Nanobody design against a Piscirickettsia salmonis HicA toxin

The target was a HicA family toxin from a type II toxin-antitoxin system of Piscirickettsia salmonis.

Target sequence: MWFLLLSDKLDYNINIVTELMPISGKSVIRQLEKYGWKHTRTSGSHHIMKKQGLPPISVPVHANRDLGRGILKKIEKATGVTFE

Starting nanobody, numbered sequentially along the chain: QVQLQESGGGLVQAGGSLRLSCAASGSNVSKYNRTWYRQAPGKQREWVATMMYDGDAYYASSVEGRFTLSRDNAKNTVYLQMNSLKPEDTAVYYCNLDRGADEYWGQGTQVTVSS

All structures and binding outcomes here were predicted computationally, and none was measured experimentally.

The first variant was D98P, in the nanobody's CDR3, where D98 formed a salt bridge with K74 on a target helix. It was predicted to be severely damaging and was dropped. The model could not place the nanobody reliably. Proline removes the charge and constrains the backbone, and either could have been responsible.

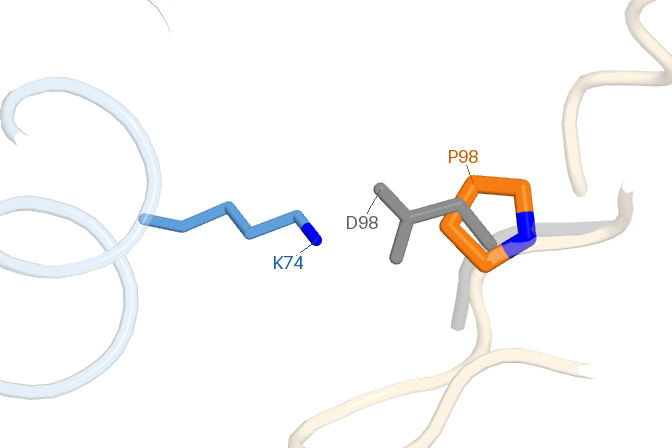
D98P overlaid on the starting pose near target K74, with the old side chain gray, the new one orange and target residues blue. Here and below, any dashes link polar atoms that lie close in one sampled model; the description keeps to bonds found in a majority of the models.

D98W replaced the same salt-bridging aspartate with a large aromatic residue. It scored far below the starting design, again without a dependable binding pose. The failure of two such different replacements suggested that the aspartate itself mattered.

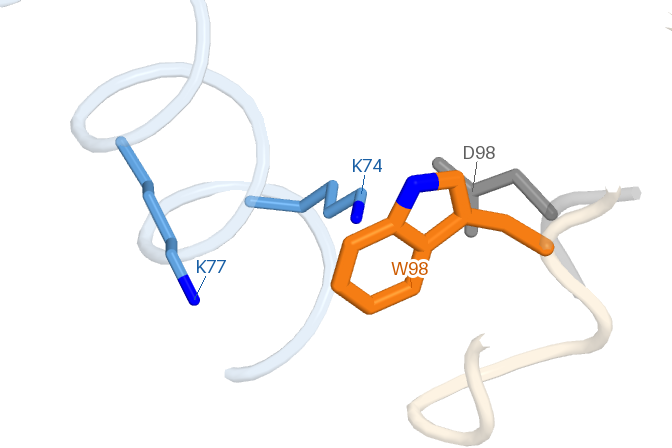
D98W overlaid on the starting pose, with target K74 and K77.

Y53F removed the hydroxyl from a CDR2 tyrosine that only grazed target S43, H46, I48 and S58. The mutation was predicted to be advantageous, and this variant became the current lead. F53 rested against S43, H46 and I48. Without a polar tip to accommodate, the ring probably settled more closely onto this strand surface.

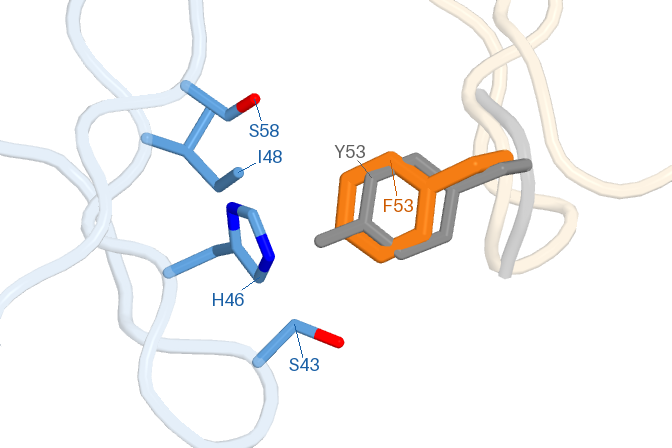
Y53F with target S43, H46, I48 and S58.

D98G removed the side chain of D98, which in the current lead lay against target K74 without a salt bridge. The variant scored far below the lead and had no trustworthy pose. Since glycine is tiny and flexible, bulk or stiffness alone was unlikely to explain the failures at this position.

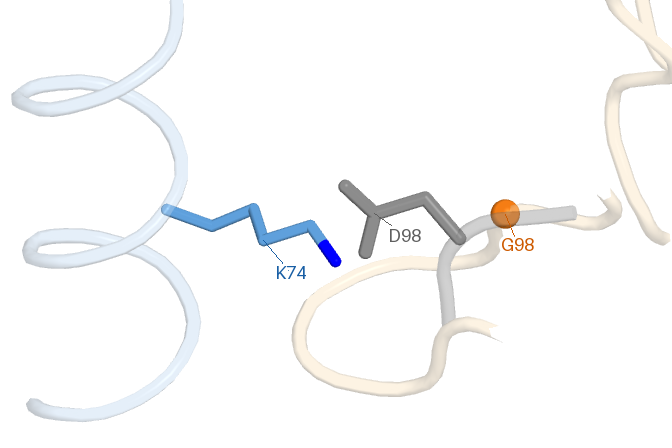
D98G with target K74.

D54H changed a CDR2 aspartate that made a salt bridge to target R41 and a hydrogen bond to target S43. It was expected to hurt binding. H54 merely leaned on S43, while the nanobody's F53 lost S43 and I48 and its D56 stopped packing against R41. The aspartate may have been positioning its neighbours as well as making its own bonds.

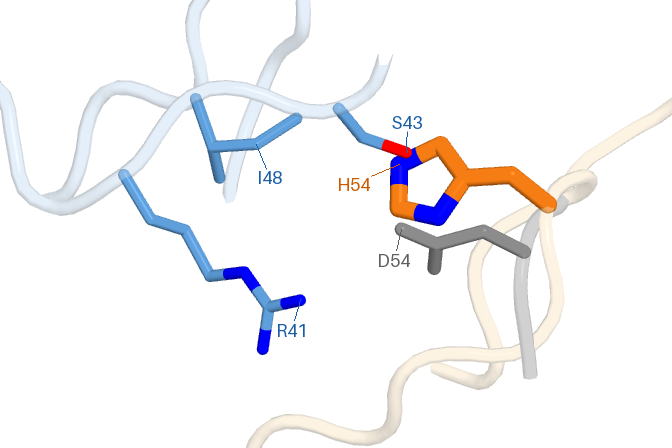
D54H with target R41, S43 and I48.

D54L put a hydrophobic side chain in place of the same link to R41 and S43. This variant scored below the current lead. L54 touched target H46 instead, but the nanobody's M52 lost I48, and F53 again lost S43 and I48. The new nonpolar contact apparently could not make up for the missing polar anchor.

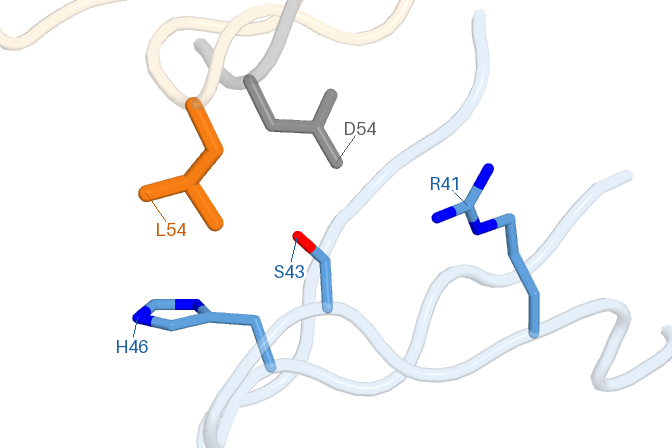
D54L with target R41, S43 and H46.

D98Q exchanged the aspartate lying against target K74 for a neutral, polar residue. It was predicted to be damaging, though less so than the earlier mutations there. Q98 still touched K74, so the contacts did not explain the drop. A negative charge near the lysine may have been useful even without a direct salt bridge.

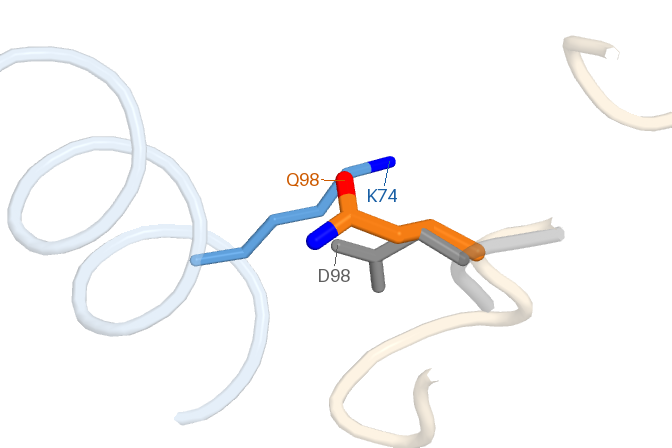
D98Q with target K74.

F53W enlarged the ring that sat on target S43, H46 and I48. It was predicted to be tolerated, with no clear gain, and F53 was retained. W53 kept H46 and I48 and traded S43 for S58. The patch seemed to have room for a larger aromatic without rewarding it.

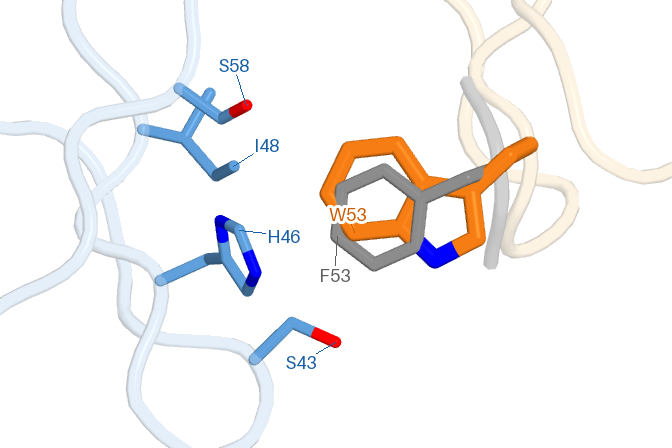
F53W with target S43, H46, I48 and S58.

G100D added an acidic side chain at a CDR3 glycine that only brushed target K74. It was expected to help, and the variant took over as the current lead. D100 made a backbone hydrogen bond with K74, and elsewhere the nanobody's S61 gained a hydrogen bond to target Q52. The aspartate may have steadied the loop or complemented the nearby positive charge, although it formed no salt bridge.

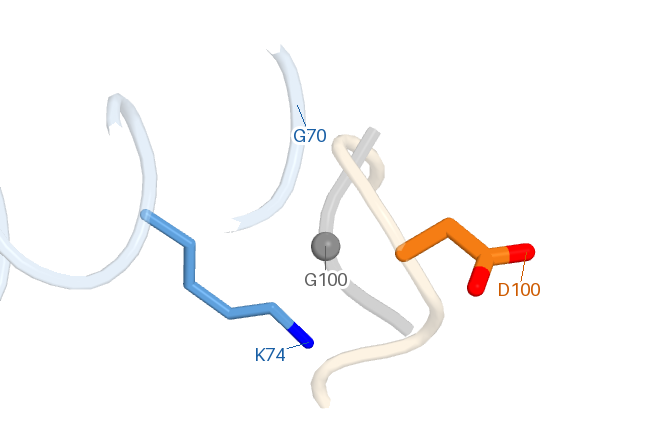
G100D with target G70 and K74.

D54S shortened and neutralized the residue bonded to target R41 and S43. The variant scored far below the current lead. S54 hardly reached S43 and had no link to R41, F53 came away from S43 and I48, and the bond from S61 to target Q52 disappeared. A small polar group was evidently no substitute for the carboxylate.

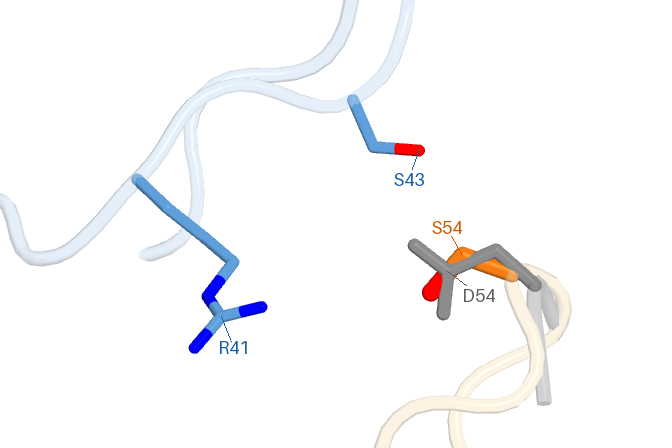
D54S with target R41 and S43.

D56Q removed the charge from another CDR2 aspartate, which both lay against target R41 and formed a salt bridge with it. The mutation was predicted to be tolerated but offered no advantage, so it was not kept. Q56 preserved the packing alone. This salt bridge appeared dispensable, perhaps because D54 already paired with the arginine.

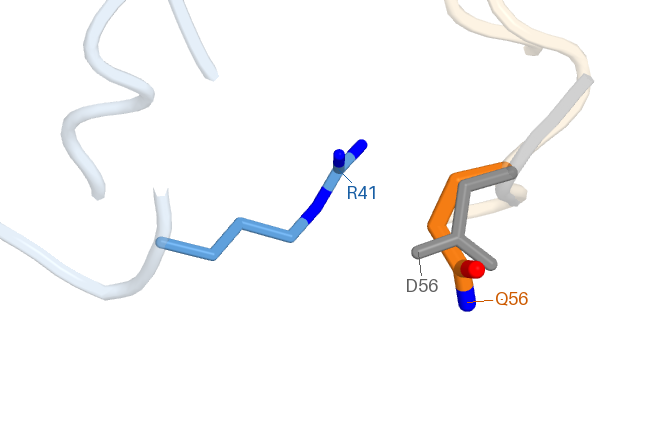
D56Q with target R41.

T50D introduced a charge at a CDR2 threonine that rested on P56 in a target loop. It was expected to hurt badly, and no convincing pose emerged. A carboxylate pressed against a proline ring would probably shed water without finding a partner to compensate.

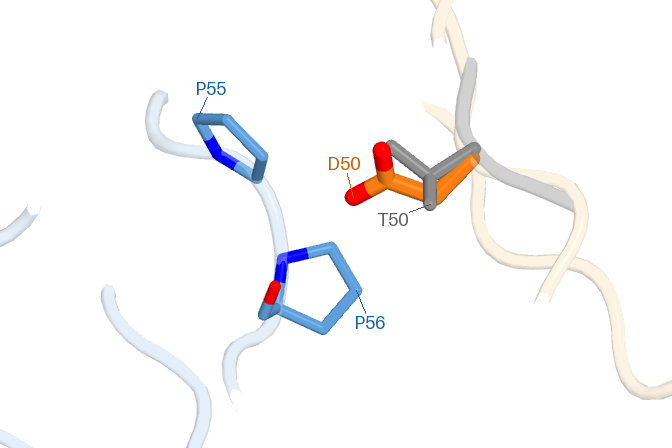
T50D overlaid on the lead's pose, with target P55 and P56.

N33W placed a bulky ring at a CDR1 asparagine that had only glancing contact with target P56. It scored far below the current lead. With the pose uncertain, no new contacts could be assigned. Tryptophan may have been too large for this spot, or may have disturbed the nanobody's own loops.

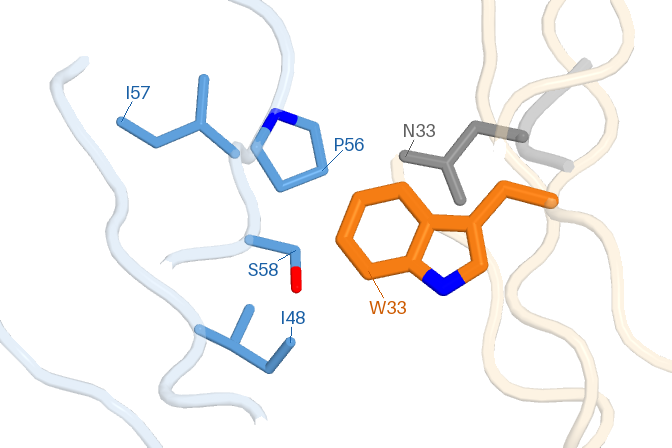
N33W overlaid on the lead's pose, with target I48, P56, I57 and S58.

D56V put a small, branched, nonpolar residue in place of the aspartate that packed and paired with target R41. It was predicted to be advantageous and became the current lead. V56 kept the packing, while the salt bridge and the bond from S61 to target Q52 were lost. The contacts alone did not account for the gain. Since glutamine had made no difference, valine's fit against the arginine's hydrocarbon stem was a likelier cause than charge removal.

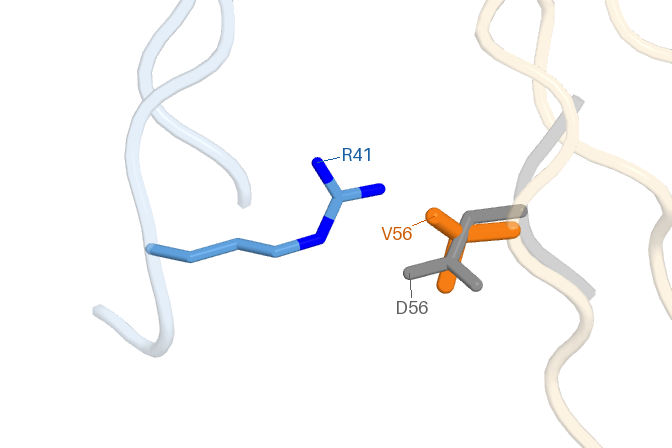
D56V with target R41.

D54E lengthened the aspartate bonded to target R41 and S43 by one carbon while keeping its charge. It was predicted to be severely damaging. E54 still made the salt bridge, but touched S43 without a hydrogen bond, and F53 lost S43, H46 and I48. A new backbone hydrogen bond between D98 and target K74 did not compensate. Every replacement of D54 had loosened F53, suggesting that aspartate's exact reach mattered along with its charge.

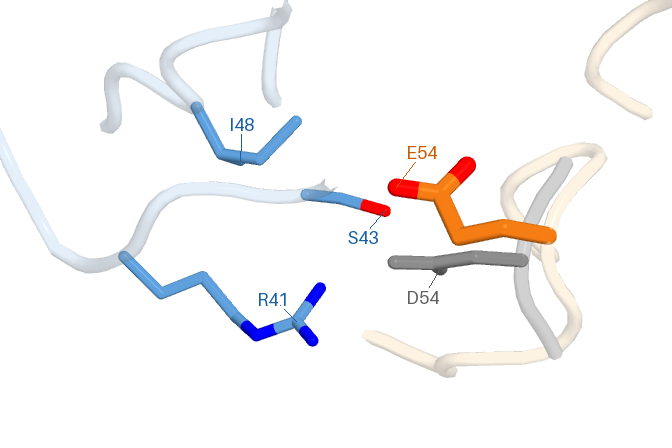
D54E with target R41, S43 and I48.

D100G restored the original glycine in CDR3, where D100 now only skimmed target K74. The variant scored about level with the current lead, and D100 stayed. G100 was just as loosely in touch with K74, and the hydrogen bond from S61 to target Q52 returned. The earlier benefit of D100 therefore seemed to depend on the rest of the sequence.

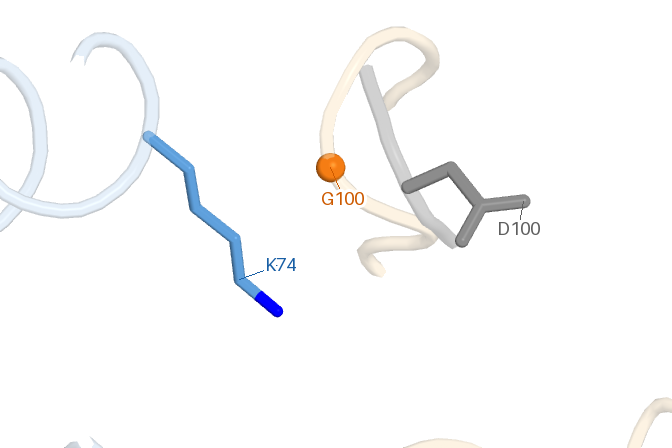
D100G with target K74.

A101V enlarged a CDR3 alanine that had no consistent contact with the target. It was expected neither to help nor to hurt, and was not adopted. V101 reached target G70, and D100 regained its backbone hydrogen bond with K74. These additions probably lay too near the edge of the interface to matter much.

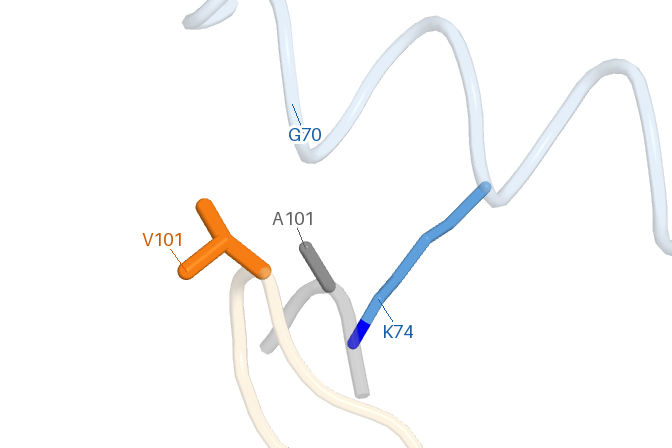
A101V with target G70 and K74.

The best design overall carried Y53F, D56V and G100D. It scored far above the starting nanobody, although its predicted interface was only moderately certain.

Final sequence: QVQLQESGGGLVQAGGSLRLSCAASGSNVSKYNRTWYRQAPGKQREWVATMMFDGVAYYASSVEGRFTLSRDNAKNTVYLQMNSLKPEDTAVYYCNLDRDADEYWGQGTQVTVSS

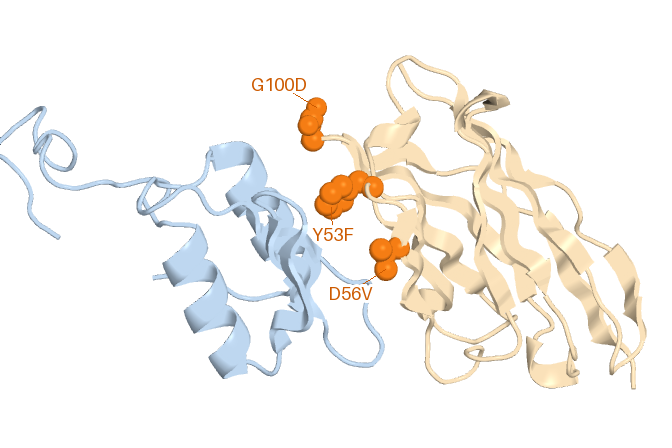
The final complex, with the target pale blue, the nanobody pale orange and the side chains that differ from the start shown as orange spheres.

Taken together, the predictions favored an interface built around CDR2. They called for aspartate at nanobody position 54, bonded to target R41 and S43, and an aromatic ring at 53 over target H46 and I48, where phenylalanine beat tyrosine and tryptophan added nothing. At 56, a compact nonpolar side chain against R41 was preferred to another salt bridge. The nanobody's W47, T50 and M52 covered the target loop from G53 to P56, and Y58 hydrogen-bonded to R41 while resting on K50 and P56. Of those four, only T50 was varied.

In CDR3, the predictions favored acidic residues facing the target's helical lysines, especially D98 beside K74. The untested E103 paired with K77 in the final model, while positions 100 and 101 were more forgiving. The changes to avoid were replacing D54, even with glutamate, replacing D98, putting an acidic residue at 50 against target P56, and introducing a bulky ring at 33.